# Designing a nanobody against Machinavirus ParB

The target is the chromosome partitioning protein ParB from Machinavirus, or possibly one domain of it.

Target sequence: MGTYREGPESTVTHRSHDYSVDALLDIAERHSLVQIPVSRIEWILNETTLDDERVKNADTDYPIIVLHEGSLYIVLDGAHRLAKAVAEGRDTIAAKILVPANLPKPVR

Starting nanobody, numbered sequentially along the chain: QVQLQESGGGLVQAGSSLRLACAATGSIDQILETGWYRQAPGKQRGMVAIIMLDGEIEYADSVKGRFTISRDNAKNTVYLQMNSLKPEDTATYYCHADVIEDEDDVTILPDYWGQGTQVTVSS

Structure prediction before any mutation:
Amino acid sequence: MGTYREGPESTVTHRSHDYSVDALLDIAERHSLVQIPVSRIEWILNETTLDDERVKNADTDYPIIVLHEGSLYIVLDGAHRLAKAVAEGRDTIAAKILVPANLPKPVR
Amino acid sequence: QVQLQESGGGLVQAGSSLRLACAATGSIDQILETGWYRQAPGKQRGMVAIIMLDGEIEYADSVKGRFTISRDNAKNTVYLQMNSLKPEDTATYYCHADVIEDEDDVTILPDYWGQGTQVTVSS
Repeated sequence: MGTYREGPESTVTHRSHDYSVDALLDIAERHSLVQIPVSRIEWILNETTLDDERVKNADTDYPIIVLHEGSLYIVLDGAHRLAKAVAEGRDTIAAKILVPANLPKPVR
Repeated sequence: QVQLQESGGGLVQAGSSLRLACAATGSIDQILETGWYRQAPGKQRGMVAIIMLDGEIEYADSVKGRFTISRDNAKNTVYLQMNSLKPEDTATYYCHADVIEDEDDVTILPDYWGQGTQVTVSS
């Protein structure tokens, strides 16, 4: 399960590789901002352990990072922001969409 | 706004071939994924074949080896070559695409569907 991790370097695990969140954010800066329908990505919330206090304090003004892979839209960063948007009844959330070719070199 | 238009359906005998085409027109920045779905009466709409931006292709197990998806990026057109057709391939075939539109304003990621083209395979 992909969860947000804190530490000296924040990472997200995808397909047995760990990716630096800072590297993902750097790559995402060059991508267009889109509003993605919550219905396409909310499935991740059933597979992610979330901290209720972090959901409450999340700032949905910051775009989430979403990977389009194998016909799925996978949240790589921003699960708590997505959960807050869902709880607020929003139909869309701001996102940057990456494809596999955009992924940085994994840190592991 | 993006529009998808299917063509190439029809009535054929089992063992025959058909080629479907789907042309996408409108304000297109990127097509993240595009392909074909089908729905027979009383059944759910199901994936037949999709091709992704990076060229990766997925097929439904029931059509592997008989159907081939291809794409002409210059024409924003996706094709489905259907060989060795069987009566169970009878369905309405829908073109689908996930598109990032070429707009100045904030873009909503939309999924687009064609109106469908009928394929009927008689025994």

All structures and binding changes described here are computed predictions, not experimental observations.

## Step 1: p.Ile108Tyr

Ile108, in the binder's CDR3, only grazes target Gln35. Swap in p.Ile108Tyr and the nanobody ends up a much weaker predicted binder. The variant cannot be placed reliably on the target, and so slight an original contact does not explain why. The starting sequence remains the working design.

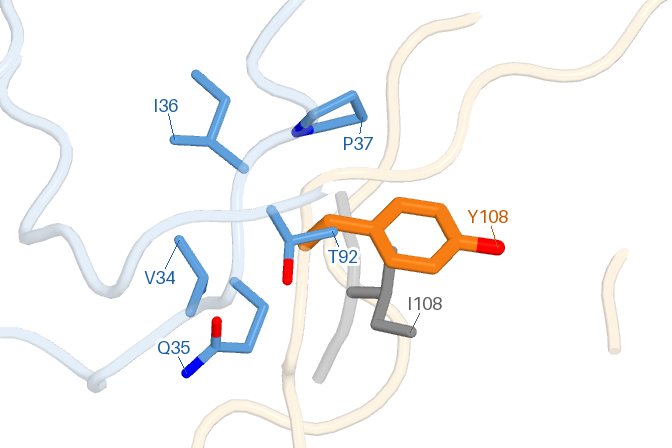
The p.Ile108Tyr variant is overlaid on the earlier pose, with the old side chain gray, the new one orange and target residues, including Val34, Gln35 and Ile36, blue. Throughout, dashed lines are the polar contacts of just the one model drawn; the description keeps to bonds found in a majority of the models.

## Step 2: p.Met52Asn

Binder Met52, in CDR2, lightly touches target His68, Gly70 and Ser71. There is reason to expect that p.Met52Asn makes binding weaker. No dependable pose emerges, perhaps because a short, polar amide cannot cover this surface as flexible methionine does. Met52 stays.

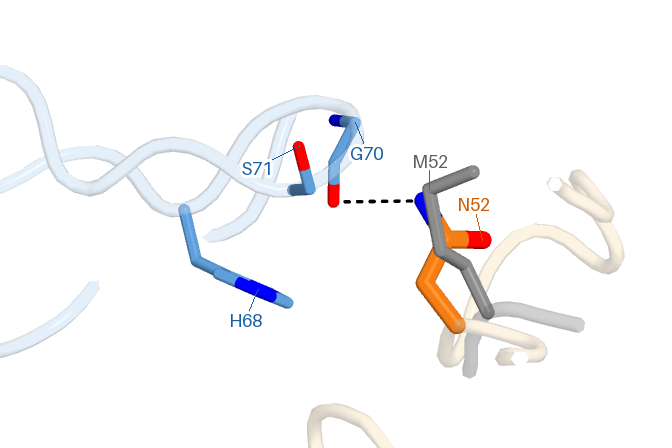
The p.Met52Asn mutation is shown beside target His68, Gly70 and Ser71.

## Step 3: p.Asp54Glu

Binder Asp54, also in CDR2, has no consistent contact with the target. The p.Asp54Glu mutation boosts predicted affinity. Glu54 rests against target Val99 and hydrogen-bonds to the backbone of target Ala101. With the charge unchanged, the extra methylene probably supplies the necessary reach. This variant becomes the working design.

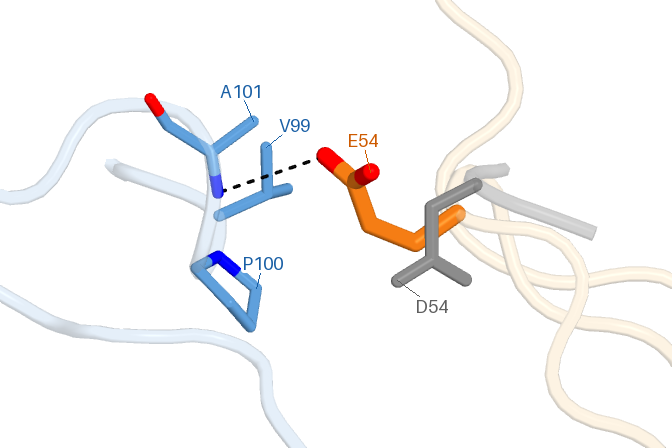
The p.Asp54Glu mutation is shown with target Val99, Pro100 and Ala101.

## Step 4: p.Leu32Ser

Binder Leu32, in CDR1, lies against target His68, Tyr73 and Ile97. Following p.Leu32Ser, the complex is predicted to be far less stable. Its geometry becomes uncertain, plausibly because small, polar serine leaves this largely aromatic and aliphatic patch uncovered. Leu32 is kept.

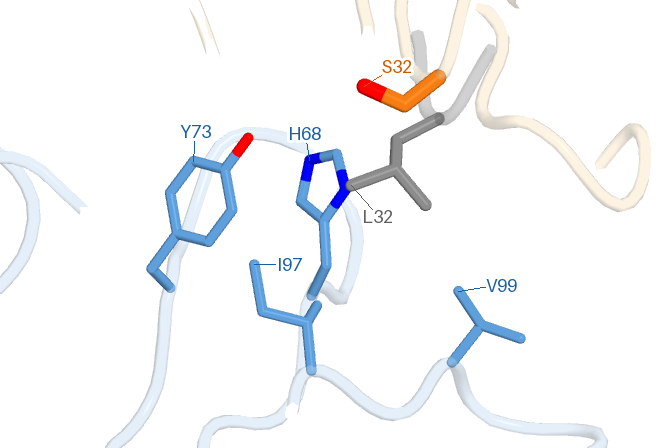
The p.Leu32Ser mutation is shown among target His68, Tyr73, Ile97 and Val99.

## Step 5: p.Ile100His

Binder Ile100, in CDR3, brushes target Ser32, Val34 and Ile97. Swap in p.Ile100His and the modelled binding ends up much weaker. No trustworthy pose is found. A flat, polar imidazole may suit the two aliphatic neighbors poorly, although the original contacts are too light to settle this. Ile100 stays.

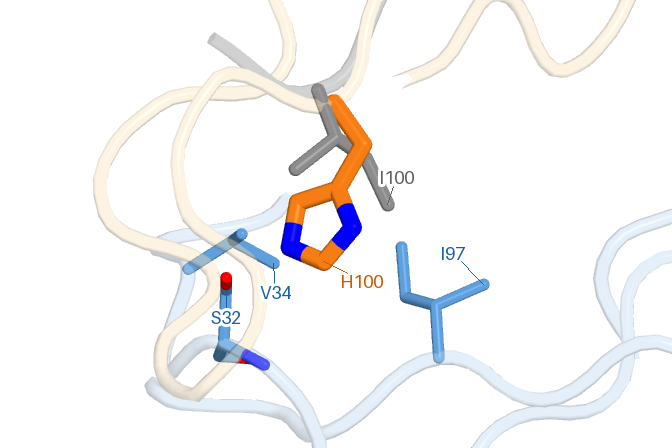
The p.Ile100His variant is overlaid on the earlier pose near target Ser32, Val34 and Ile97.

## Step 6: p.Glu58Val

Binder Glu58, in CDR2, sits just within reach of target Gly70 and Ser71. There is reason to expect that p.Glu58Val makes binding far weaker. The variant has no well-defined placement. This target loop may prefer a long, polar neighbor, but such faint contacts hardly account for the size of the loss. Glu58 is retained.

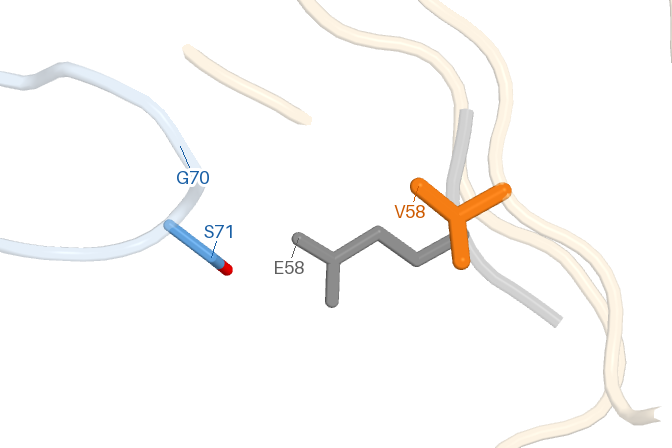
The p.Glu58Val mutation is shown next to target Gly70 and Ser71.

## Step 7: p.Thr107Gln and p.Leu109His

In the binder's CDR3, Thr107 and Leu109 both form main-chain hydrogen bonds with Gln35, in a target strand. Leu109 also nestles against target Ile36 and Tyr73. Together, p.Thr107Gln and p.Leu109His severely compromise predicted affinity. The pose is unresolved. Histidine may disrupt the hydrophobic packing, but the two effects cannot be separated. Neither mutation is kept.

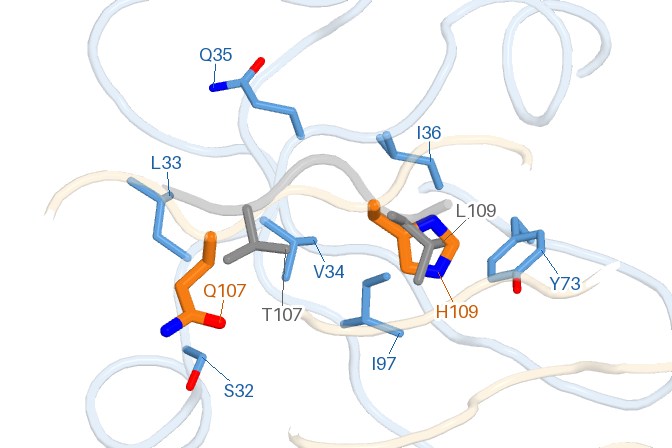
The p.Thr107Gln and p.Leu109His mutations are shown with target Val34, Gln35, Ile36 and Tyr73.

## Step 8: p.Asp98Phe

Binder Asp98, in CDR3, forms a salt bridge with Arg40, in a target helix, and a hydrogen bond with target Tyr73. Following p.Asp98Phe, the computed complex is much less stable. No reliable arrangement remains, presumably because phenylalanine can make neither polar interaction. Asp98 stays.

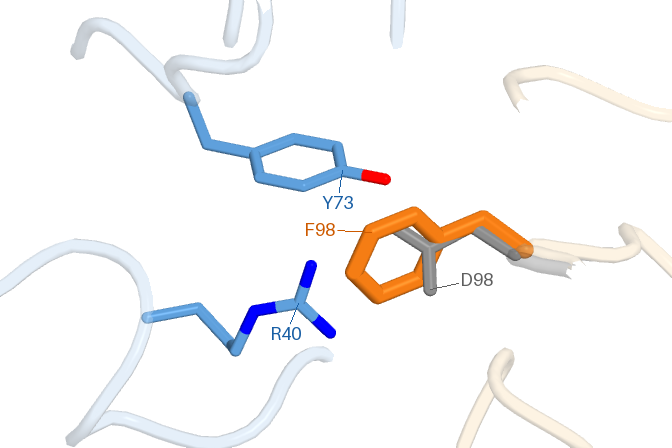
The p.Asp98Phe variant is overlaid on the earlier pose beside target Arg40 and Tyr73.

## Step 9: p.Leu109Pro

Binder Leu109 pairs with target Gln35 through its backbone and meets target Ile36 and Tyr73 through its side chain. Swap in p.Leu109Pro and the nanobody ends up a far weaker predicted binder. Its position on the target is uncertain. Proline lacks an amide hydrogen and constrains the chain, so it probably disturbs both pairing and packing. Leu109 is kept.

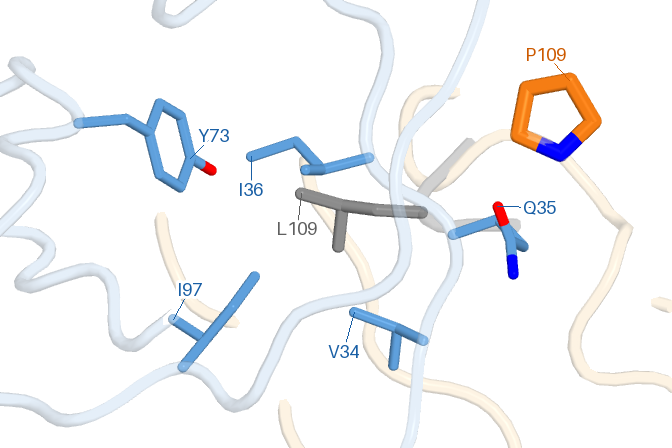
The p.Leu109Pro variant is overlaid on the earlier pose with target Gln35, Ile36 and Tyr73.

## Step 10: p.Glu56Asp and p.Ile108Leu

Binder Glu56, in CDR2, skims target Gly70, while binder Ile108 now rests on target Gln35. There is reason to expect that p.Glu56Asp with p.Ile108Leu makes binding weaker. Asp56 has no lasting contact, and Leu108 still meets Gln35. Elsewhere, binder Leu32 leaves target Ile97, and binder Glu33 loses its hydrogen bond and packing with target Ser71. The interface seems to shift, but neither mutation can be singled out. Both are dropped.

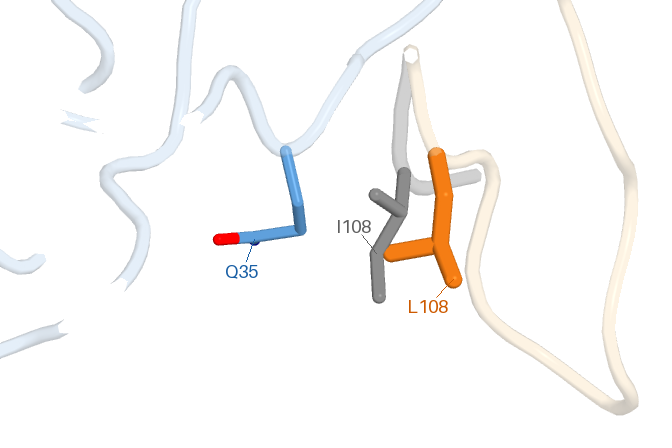
The p.Ile108Leu mutation is shown against target Gln35.

## Step 11: p.Leu109Trp

Binder Leu109 again starts out bonded to the backbone of target Gln35 and seated against target Ile36 and Tyr73. The p.Leu109Trp mutation greatly compromises predicted affinity. No credible pose is obtained. Tryptophan offers ample nonpolar surface, so the site probably requires a particular size and shape as well. The working design is unchanged.

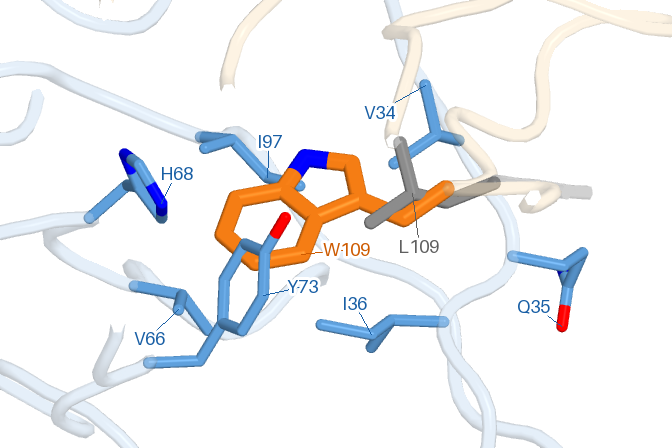
The p.Leu109Trp variant is overlaid on the earlier pose among target Ile36, Val66, His68, Tyr73 and Ile97.

## Step 12: p.Asp111Asn

Binder Asp111, in CDR3, makes only marginal contact with target Arg40. Following p.Asp111Asn, the complex is expected to be far less stable. The variant cannot be positioned with confidence. Asparagine keeps the size but removes the charge, suggesting that attraction to Arg40 matters even without a salt bridge, though an effect on the loop's shape is also possible. Asp111 stays.

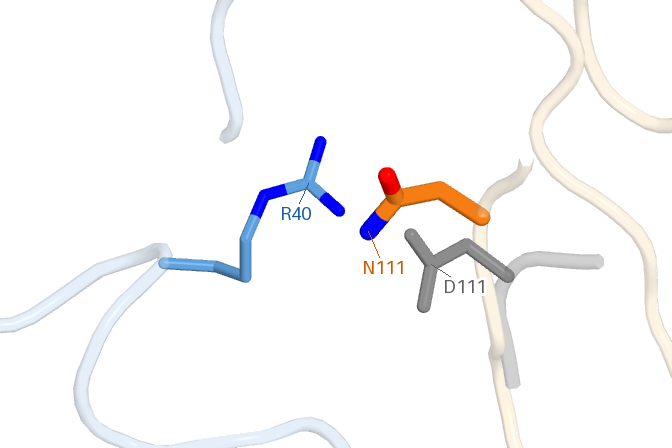
The p.Asp111Asn mutation is shown near target Arg40.

## Step 13: p.Val106Asn

Binder Val106, in CDR3, leans on target Leu33 and Gln35. Swap in p.Val106Asn and the predicted binding ends up weaker. Asn106 still touches Leu33 and now hydrogen-bonds to Gln35, but binder Leu32 loses target Ile97 and binder Met52 loses target His68. The new bond apparently does not repay the lost packing and the cost of stripping water from an amide. Val106 is retained.

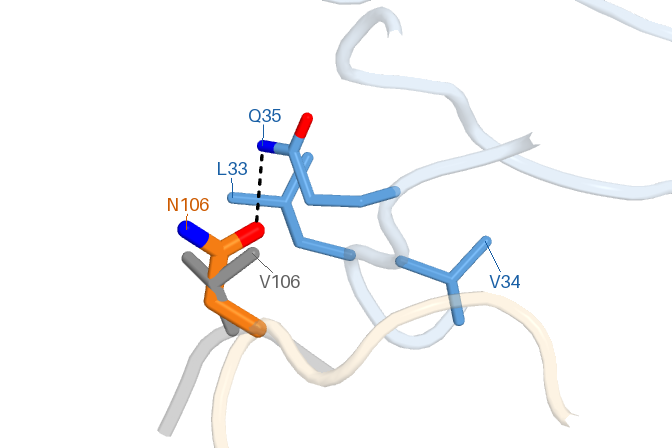
The p.Val106Asn mutation is shown with target Leu33, Val34 and Gln35.

## Step 14: p.Asp98Leu

Binder Asp98 holds target Arg40 by a salt bridge and target Tyr73 by a hydrogen bond. There is reason to expect that p.Asp98Leu makes binding much weaker. As with phenylalanine, no convincing pose results. Leucine is closer to aspartate in shape, so the missing carboxylate is a likelier cause than bulk. Asp98 stays.

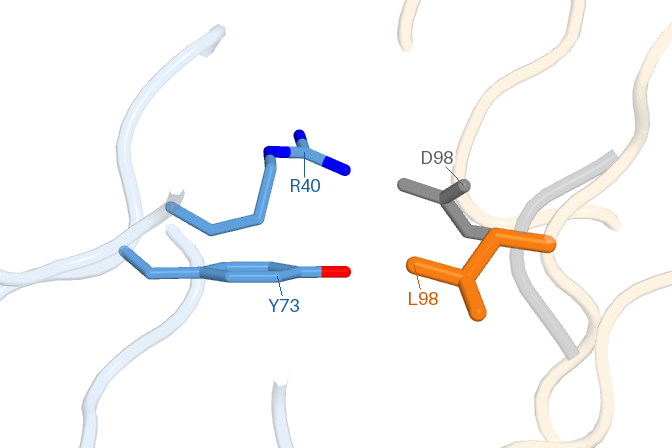
The p.Asp98Leu mutation is shown beside target Arg40 and Tyr73.

## Step 15: p.Thr107Leu

Binder Thr107 engages the target through main-chain hydrogen bonding with Gln35. The p.Thr107Leu mutation greatly boosts predicted affinity. Leu107 preserves that bonding and adds contact with target Val34, so the gain probably comes from burying nonpolar surface beside the paired backbones.

Elsewhere, binder Ile100 settles on Val34, binder Ile50 meets target Gly70, and binder Glu58 hydrogen-bonds to the backbone of target Ser71. Binder Leu32 loses target Ile97, and binder Glu33 loses Ser71. Similar losses in step 10 therefore need not explain that result. Leu107 joins Glu54 in the working design.

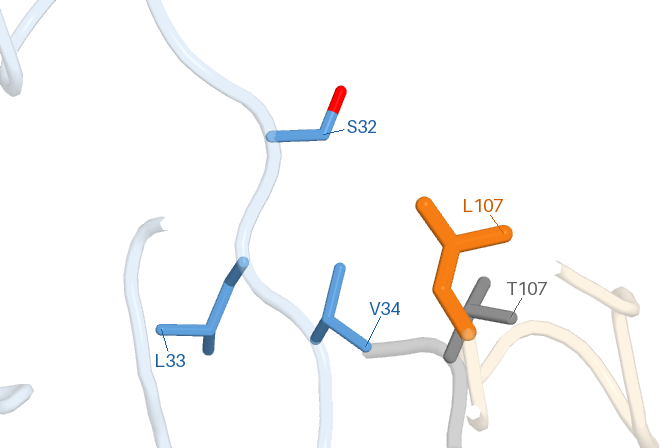
The p.Thr107Leu mutation is shown with target Ser32, Leu33 and Val34.

## Step 16: p.Glu101Val and p.Ile108Tyr

In the binder's CDR3, Glu101 has no persistent target contact, and Ile108 now just grazes target Val34 and Gln35. Following p.Glu101Val and p.Ile108Tyr, the modelled complex is more stable. Val101 likewise makes no steady contact, while Tyr108 lies against Gln35. Binder Glu33 regains its hydrogen bond and packing with target Ser71 but stops packing against target His68. The contacts just gained by binder Ile50 and Glu58 are lost.

The tyrosine ring may cover Gln35 well, but neither mutation can take the credit alone. The same p.Ile108Tyr fares very badly in step 1, so its effect appears to depend on the surrounding sequence. Both mutations enter the working design.

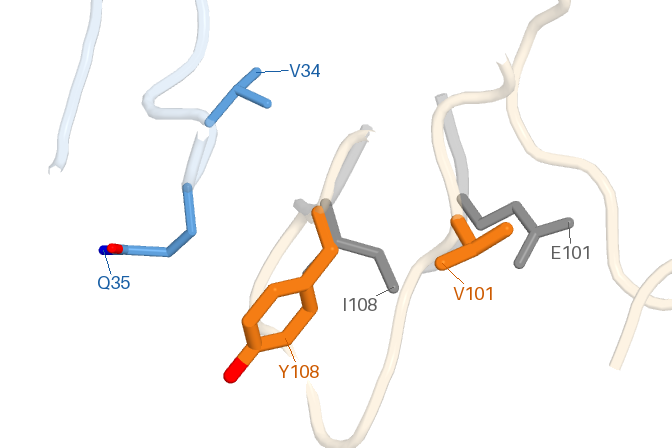
The p.Ile108Tyr and p.Glu101Val mutations are shown with target Val34 and Gln35.

## Step 17: p.Leu107Lys and p.Leu109Pro

Binder Leu107 covers target Val34, binder Leu109 meets target Ile36 and Tyr73, and both pair with the backbone of target Gln35. Swap in p.Leu107Lys and p.Leu109Pro and the nanobody ends up a much weaker predicted binder. No dependable pose survives. Proline alone is highly damaging in step 9 and could explain this result, leaving the effect of lysine unknown. Neither mutation is kept.

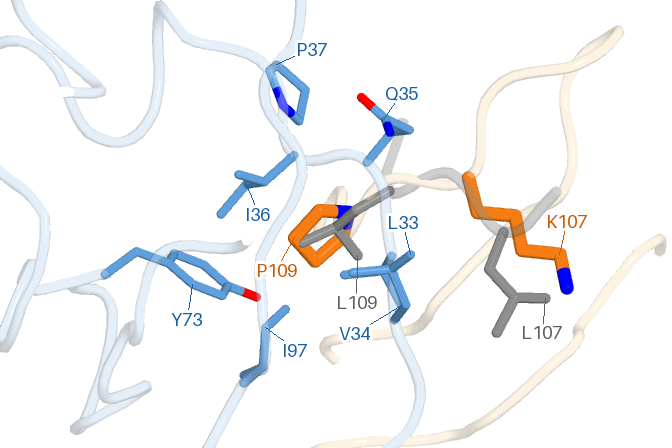
The p.Leu107Lys and p.Leu109Pro mutations are shown with target Val34, Gln35, Ile36 and Tyr73.

## The resulting design

The best design, from step 16, carries p.Asp54Glu, p.Glu101Val, p.Thr107Leu and p.Ile108Tyr. It is predicted to bind far better than the starting nanobody, and its interface is modelled with confidence.

Final sequence: QVQLQESGGGLVQAGSSLRLACAATGSIDQILETGWYRQAPGKQRGMVAIIMLEGEIEYADSVKGRFTISRDNAKNTVYLQMNSLKPEDTATYYCHADVIVDEDDVLYLPDYWGQGTQVTVSS

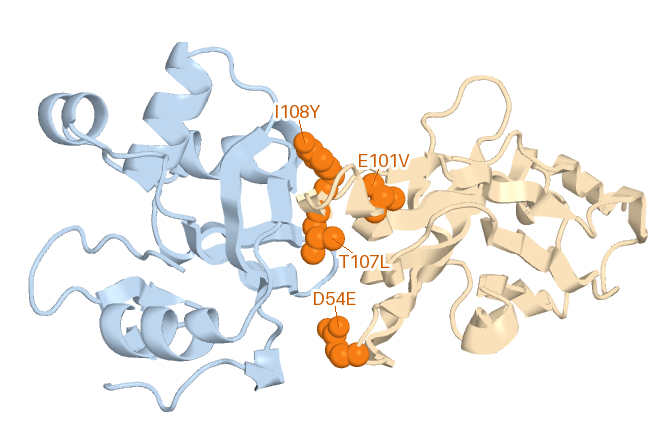
The whole final complex is shown with the target pale blue, the binder pale orange and the side chains that differ from the start as orange spheres.

## What this target wants from a binder

The predictions favor a CDR3 that pairs with the backbone of target Gln35 through binder positions 107 and 109. Leucine suits both, covering target Val34 from 107 and target Ile36 and Tyr73 from 109. Nonpolar residues are also preferred at binder 100 and 106, while Tyr108 is favored only in the later sequence, together with Val101. Binder Asp98 supplies a carboxylate for target Arg40 and Tyr73, and Asp111 is best left acidic too.

Around target His68, Gly70 and Ser71, the modelled interface relies on hydrogen bonds from binder Glu33 and packing from binder Ile50 and Met52. Glutamate at binder 54 is long enough to reach target Val99.

The predictions argue against removing the charge at binder 58, 98 or 111, against the polar replacements tried at 32, 52, 100 and 106, and against proline or tryptophan at 109. Even a residue that hardly touches the target can be costly to replace.